The target is a P-II family nitrogen regulator from Cytophagaceae.

Target sequence: MKRVEAIIRKTKFTEMQAALHEAGIDFMSYWEVRGVGKAVEERSYRGIVYDTSIIERIMVTFYCQDQFLDPAIKAILSSAKTGEIGDGKIFVSDVERAIKIRNGEEGTDALN

Starting nanobody, numbered sequentially along its chain: EVQLVESGGGLVQAGGSLRLSCVASGINIGKKLLAWYRQPPGNERDWVATIGNKNYFDADSVKGRFTVSRDNAKNTLYLQMNSLEPEDTATYYCWDFKGNIWGQGTLVTVSS

Folding the sequences together gives this model.
């Protein structure tokens, strides 16, 4: 079982959600985030500093069985990419336990 | 009740082609999320390609060589495999994402 986190451009969320649904991912959590990232900062000689290091994005998180992972990654890449700096990142981690709160079901049955 | 039955596997020389079939019964394959997976001898099951309602995703290892299609009149999913390589040797499975239903598999052997 895997946990997938994707940091993406806000403008790509709807398209990525549709692509993930077509890759078998129906449930996800998302929220707005602000990140500190790589930016070109140009300093005005008049003492005004324009800070471009703060980036607004959407964090999308979902959990899936191992066989869903590769289709899901392909769906994210095909839908959220612009080709420009700041497209975001995908992080994948292992999940030791998943437990459905309603009835205590564990493992893959908890993902429903 | 619900079954997926793969066929069309066999022995083929490198550079050759095969078309695999997955006949469904008990469900209508219509616009369902369906996939092909393969299990090389002694290895885990690998994702090959997914066909959804509007989208198609494939693994980089098969891109440009394999094509998934469906024939709704015959309730059948196809995998057209071209330019076969020895590393394509595996048991090939079709899979219904929502029903979590696997076929029995069909063996493809690619000789050098």

None of these binders was made or tested; their structures and binding effects are all computed predictions.

The binder's F97, in CDR3, rests against the target's A23, G24 and F68. If the starting design acquires F97Y, which direction would binding move?

Prediction: Sharply downward, most likely. No reliable pose emerges, so contacts cannot explain why an added hydroxyl costs so much. The starting sequence remains the working design.

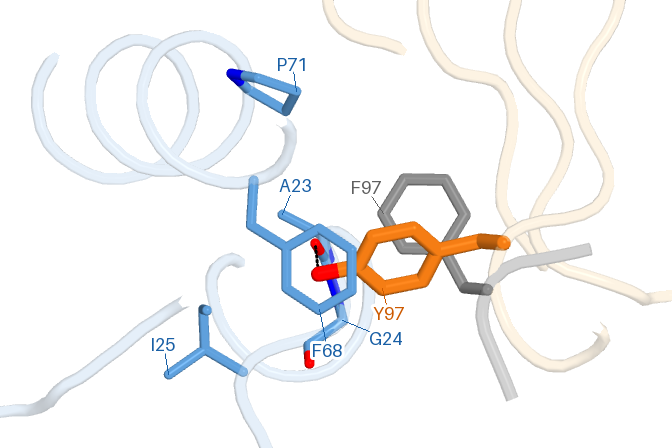
F97Y near target A23, G24 and F68, with the old side chain gray, the new one orange and target residues blue. Throughout, dashed lines are the polar contacts of just the one model drawn; only those that persist from model to model count as bonds in the text.

G52, in the binder's CDR2, only grazes target E22. What is your best estimate: does G52K strengthen, weaken or preserve binding?

Prediction: Weakens it greatly, by this estimate. The binder cannot be placed with confidence. Lysine may need room, or a backbone shape, that this glycine site does not offer.

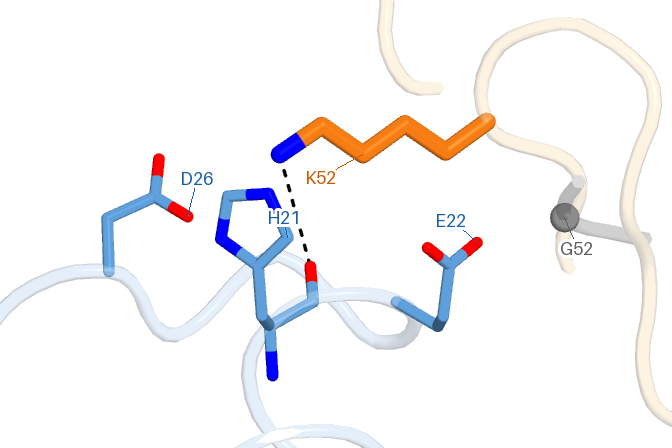
G52K with target H21, E22 and D26.

What about G52R, at the same glycine beside target E22: good idea or bad idea for binding?

Prediction: Bad idea; modelled binding drops. Arginine forms a salt bridge with target D26, and both contacts and hydrogen-bonds to target H21. However, binder N53 and K54 lose their backbone hydrogen bonds to E22, suggesting that the new contacts come at the price of a well-seated loop.

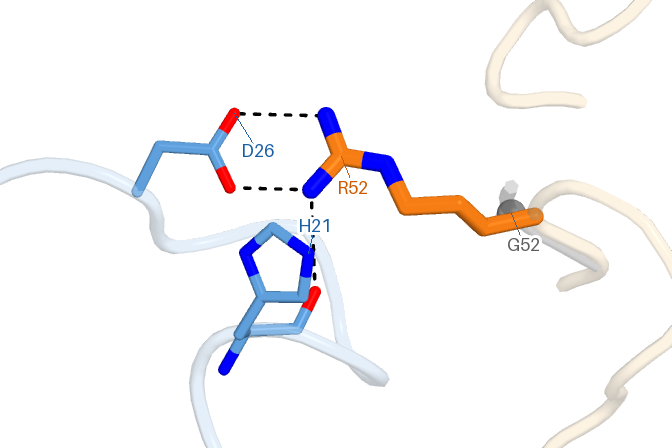
G52R near target H21 and D26, with the old binder overlaid on the new pose.

The binder's W95, in CDR3, lies against target Q67 and F68. Supposing the working design takes on W95Y, which way would binding go?

Prediction: Upward, most likely. Tyrosine stays against Q67 and adds a hydrogen bond to it, while binder F97 and N100 also engage Q67. A smaller ring with a hydroxyl probably suits that glutamine's amide, outweighing some lost contacts with target E22. W95Y is carried forward.

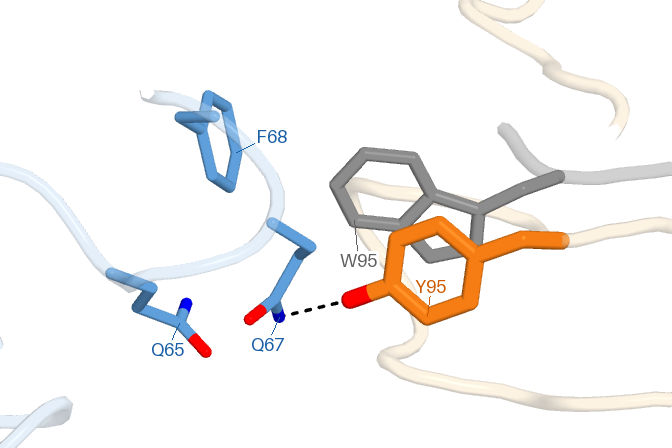
W95Y with target Q65, Q67 and F68.

Binder Y95 now touches target Q67 and hydrogen-bonds to it. Would you expect Y95L to strengthen, weaken or preserve binding?

Prediction: Weaken it. Leucine still meets Q67, but its side chain cannot hydrogen-bond. Losing the hydroxyl, the ring or both apparently costs more than a regained salt bridge between binder K98 and target D26 repays. Tyrosine stays.

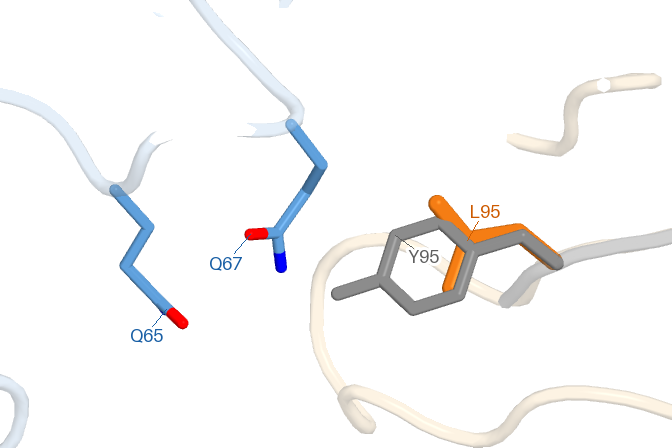
Y95L beside target Q65 and Q67.

T50, in the binder's CDR2, just brushes target P71. Is T50Y a good or bad idea for binding?

Prediction: A very bad one, with a steep fall in expected binding. No trustworthy pose is available to inspect, though a bulky ring could plausibly crowd the helix carrying P71.

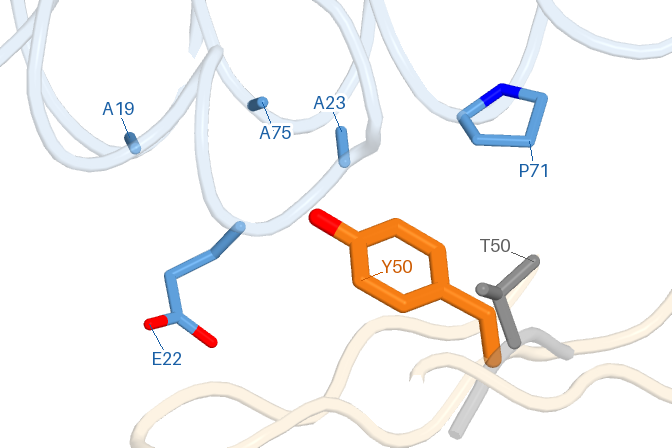
T50Y among target A23, P71 and A75.

The binder's F57, in CDR2, nestles among target E22, A23, K74 and A75. If the working design gains F57Q, where would binding head?

Prediction: Downward, most likely. Glutamine makes only glancing contact with target A23, P71, K74 and A75. This patch of alanines and the carbon stems of charged side chains probably prefers a broad, nonpolar ring to a flexible amide.

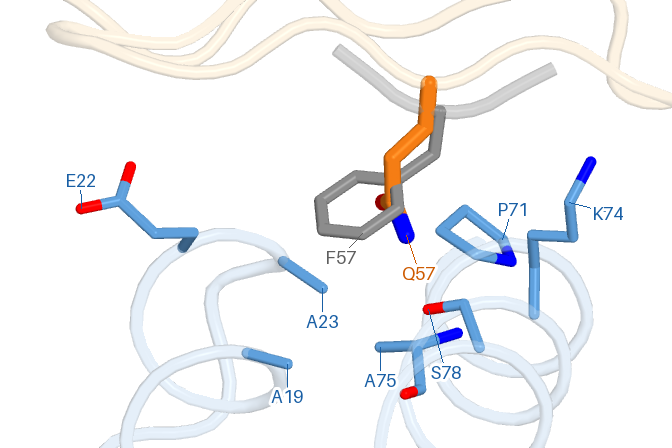
F57Q among target E22, A23, P71, K74 and A75.

N100, in the binder's CDR3, hydrogen-bonds to target Q67. By your estimate, does N100T strengthen, weaken or preserve binding?

Prediction: Roughly preserves it. Threonine makes no lasting target contact, and binder Y95 also loses its hydrogen bond to Q67, while binder K54 settles against target E22. Those bonds to Q67 therefore seem dispensable or easily offset. The working design keeps N100.

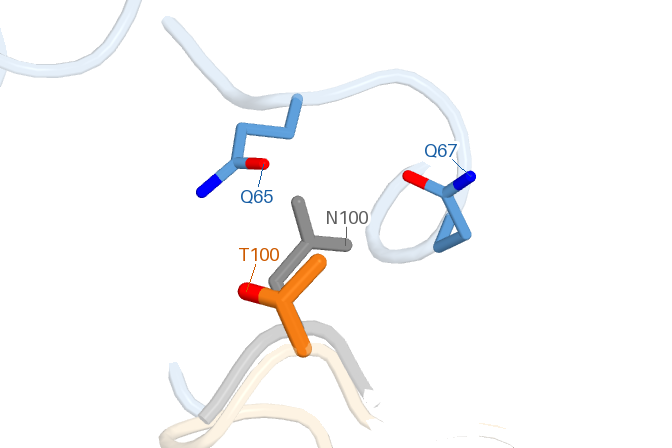
N100T with target Q65 and Q67.

With Y95 in place, binder F97 lies against target Q67 and F68. So, F97Y in this design: good idea or bad idea?

Prediction: Good idea; computed affinity rises. Tyrosine keeps both contacts and hydrogen-bonds to the Q67 backbone. Binder L33, T50 and N53 gain contacts with target F68, P71 and E22 respectively, while binder Y37, Y95 and N100 each give up an interaction with Q67. The same replacement fares very poorly alongside W95, so position 95 makes the difference, perhaps because its smaller ring leaves room for the new hydroxyl. F97Y joins the working design.

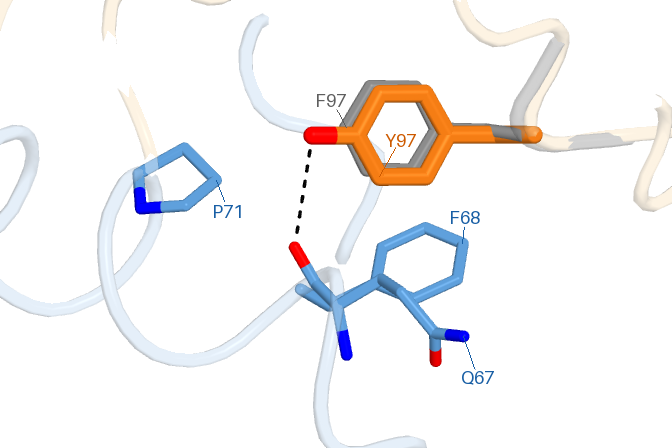
F97Y with target Q67, F68 and P71.

The binder's N55, in CDR2, hydrogen-bonds through its backbone to target E22. Were the working design to acquire N55Y, which direction would binding move?

Prediction: Probably downward. Tyrosine leans on E22, but the backbone bonds from binder positions 53 and 55 both disappear. The ring may disturb the loop shape that points backbone amides toward the glutamate.

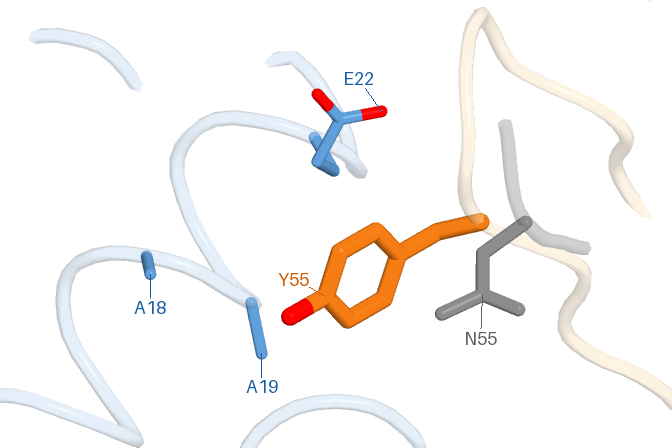
N55Y near target A18, A19 and E22.

Binder N100 now scarcely reaches target Q67. Could you estimate whether N100D strengthens, weakens or preserves binding?

Prediction: Preserves it, more or less. Aspartate touches Q67 just as lightly, and binder K54 gains contact with target E22. The position seems too peripheral for a negative charge to matter, and the replacement is not kept.

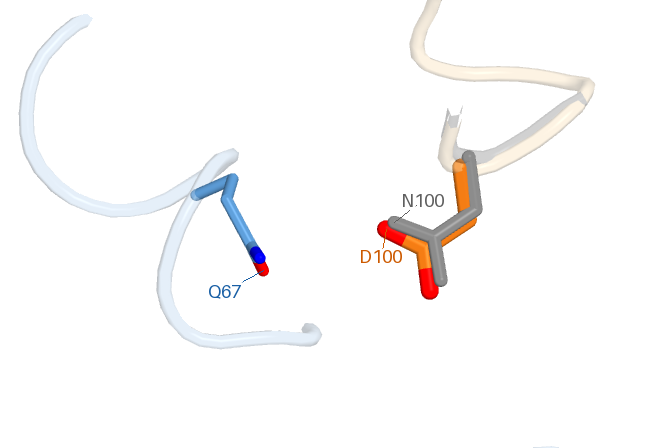
N100D beside target Q67.

Binder F57 still sits among target E22, A23, K74 and A75. How about F57W: good or bad for binding?

Prediction: Good; expected affinity rises. Tryptophan meets the same residues, and its larger ring probably covers them more fully. Binder N55 adds a hydrogen bond to E22 and binder Y37 again lies against target Q67, although binder D58 loses its salt bridge to K74 and binder L33 leaves target F68. F57W is carried forward.

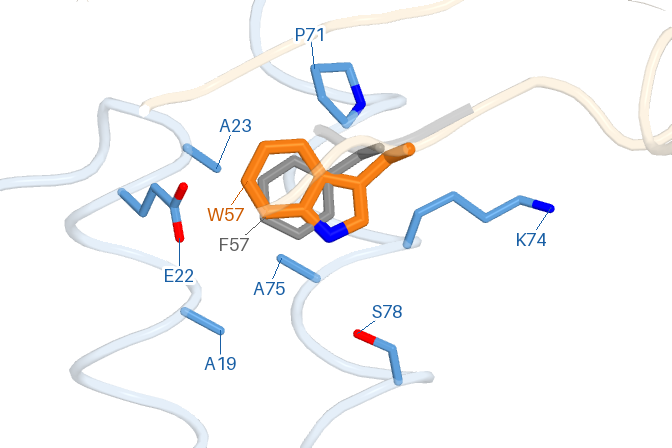
F57W among target E22, A23, K74 and A75.

Binder Y97 rests on target Q67 and F68 and bonds to the Q67 backbone. If Y97R enters the working design, which way would binding shift?

Prediction: Far downward, most likely. Arginine keeps F68 but turns to target G24, touching it and bonding to its backbone. Binder Y95 also stops resting on Q67. The likely cost is the loss of the paired aromatic rings around that glutamine.

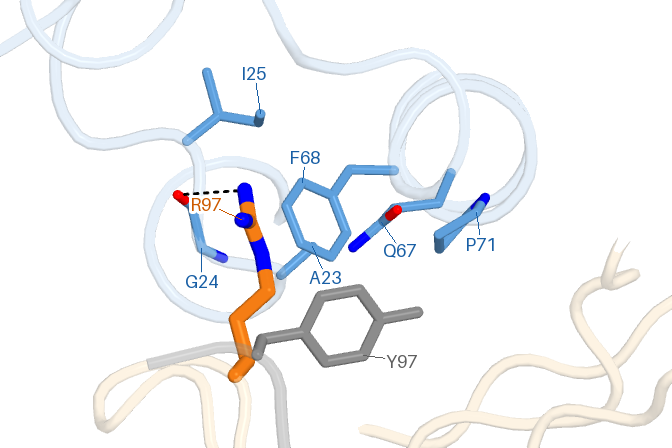
Y97R with target G24, Q67 and F68.

A59, in the binder's CDR2, makes faint contact with target K74. What is your estimate for A59Y: stronger, weaker or unchanged binding?

Prediction: Weaker, by this estimate. Tyrosine finds no stable partner on the target. Binder W102 reaches target Q67, but binder N53 and N55 lose their hydrogen bonds to target E22, so the harm is probably indirect, through a shift in CDR2.

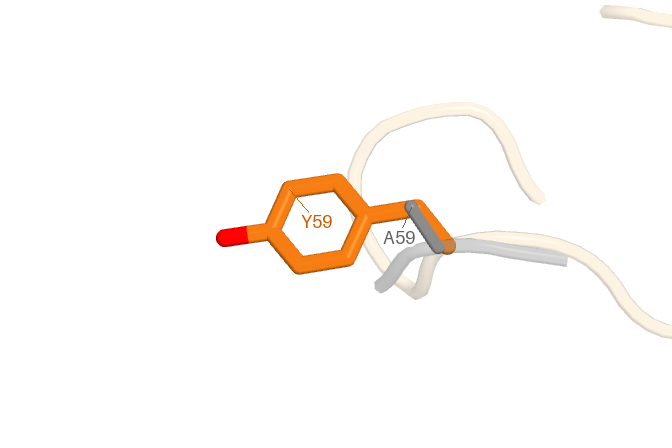
A59Y, with no target residue near enough to draw.

Binder Y95 lies against target Q67 and, in the current working design, hydrogen-bonds to it. Going back with Y95W: good idea or bad idea?

Prediction: Bad idea; modelled binding drops. Tryptophan touches Q67 without the hydrogen bond, and binder N53 and N55 each lose a bond to target E22. Tyrosine again appears to offer the better mix of size and polarity.

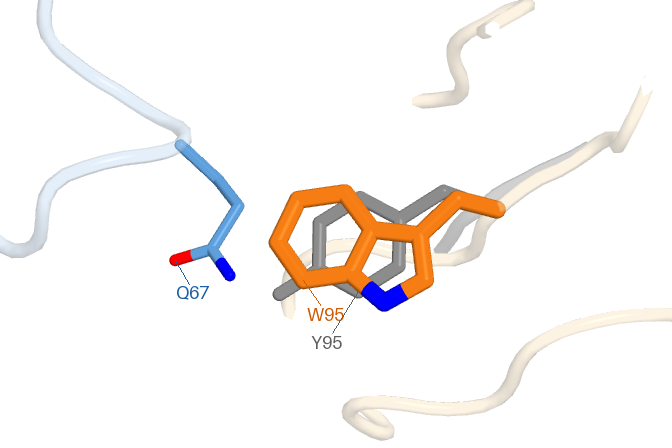
Y95W beside target Q67.

Binder N55 now touches target E22 and bonds to it through both backbone and side chain. In a design carrying N55F, where would binding go?

Prediction: Downward, most likely. Phenylalanine contacts target A19 and E22 but makes neither hydrogen bond, and binder Y37 eases off target Q67. As with tyrosine here, a ring seems a poor trade for polar bonds to the glutamate.

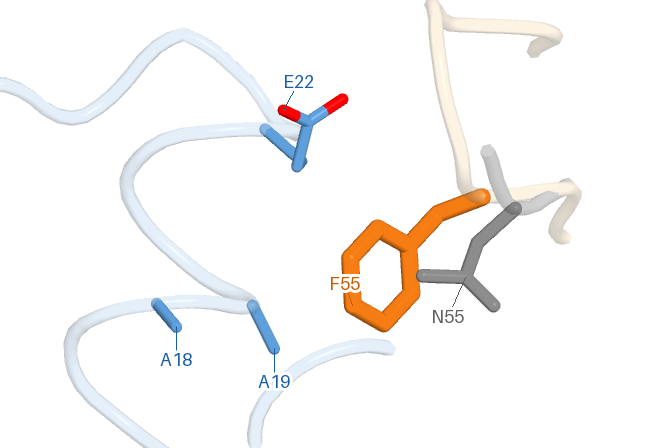
N55F near target A18, A19 and E22.

Binder W57 covers target E22, A23, K74 and A75. Would you estimate that W57N strengthens, weakens or preserves binding?

Prediction: Weakens it severely. No dependable pose is found, but the result echoes glutamine at this position: a small, polar side chain probably leaves the patch uncovered.

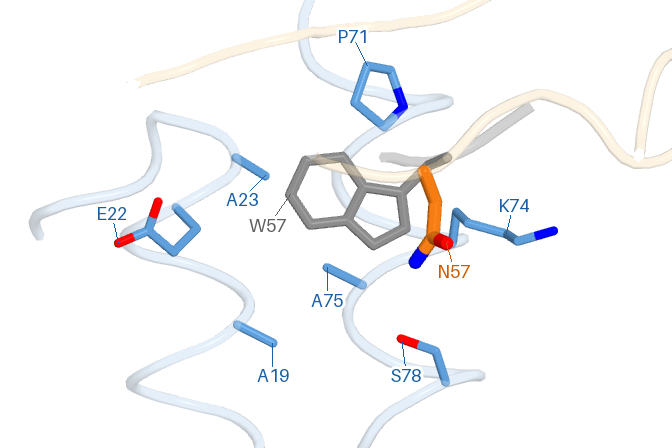
W57N among target E22, A23, K74 and A75.

The backbone of binder D58, in CDR2, hydrogen-bonds to target K74. D58E, then: good idea or bad idea?

Prediction: Neither, really. Computed binding holds about steady. Glutamate only skims K74, but binder K63 also no longer sits close to that like-charged lysine. The lost bond and the eased repulsion may cancel out. D58 stays.

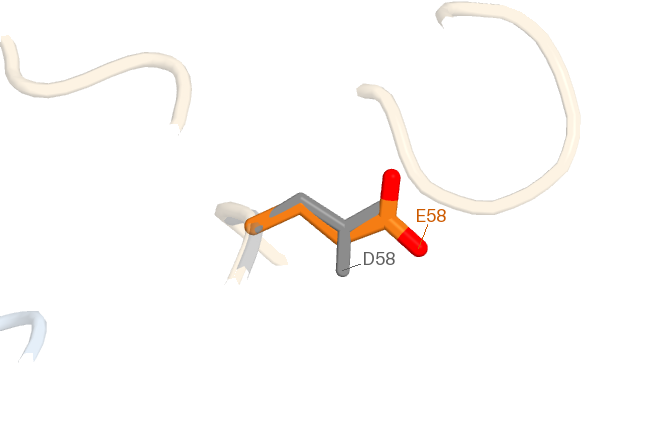
D58E, with no target residue close enough to show.

Binder G52 still lightly touches target E22. If the working design acquires G52P, which direction would binding move?

Prediction: Downward, most likely. Proline's own contact is equally faint, but binder N53, K54 and N55 all lose their backbone bonds to E22. Its rigid ring probably prevents a loop shape that glycine allows.

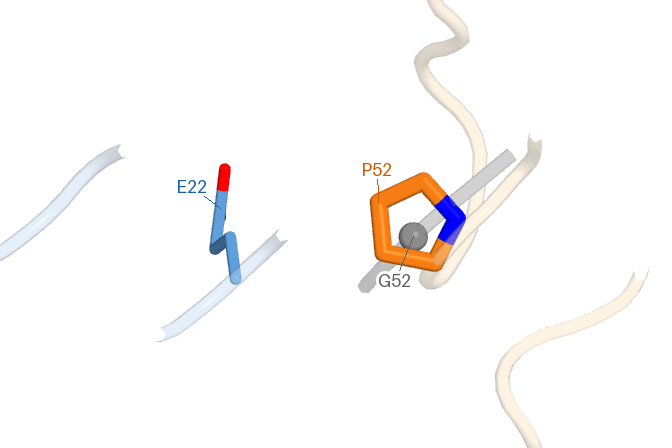
G52P beside target E22.

The best design overall carries F57W, W95Y and F97Y. It is predicted to bind far better than the starting nanobody, with moderate confidence in the modelled interface.

Final sequence: EVQLVESGGGLVQAGGSLRLSCVASGINIGKKLLAWYRQPPGNERDWVATIGNKNYWDADSVKGRFTVSRDNAKNTLYLQMNSLEPEDTATYYCYDYKGNIWGQGTLVTVSS

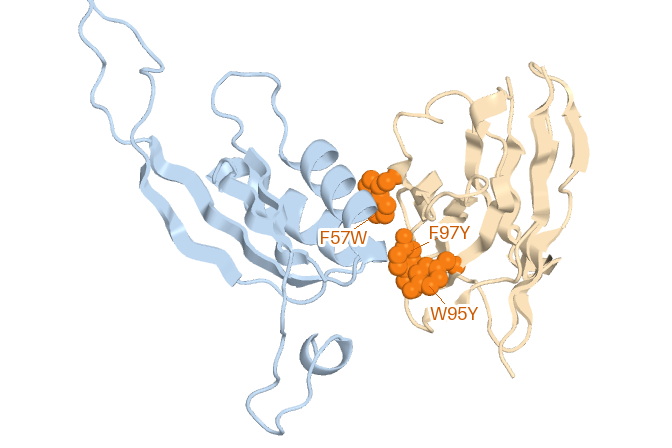
The whole final complex, with the target pale blue, the binder pale orange and the side chains that differ from the start as orange spheres.

Against this target, the predictions favor a large aromatic residue at binder position 57, with tryptophan the best of those tried, spanning the helical surface at target E22, A23, K74 and A75. They favor tyrosines at binder positions 95 and 97, offering rings and hydrogen bonds around target Q67 and ring contact with F68. Y97 helps alongside Y95 but is harmful in the starting design. They also favor glycine at 52 and asparagine at 55, which appear to let the CDR2 backbone hold target E22. The binder's framework adds Y37 on target Q67, W47 on target D70, P71 and K74, and D60 paired with target K74, though no replacement tests these.

The conservative changes tried at binder positions 58 and 100 make little predicted difference. The predictions argue against bulky residues at 50, 52 and 59, proline at 52, aromatic rings at 55, polar amides at 57, leucine or tryptophan at 95, and arginine at 97.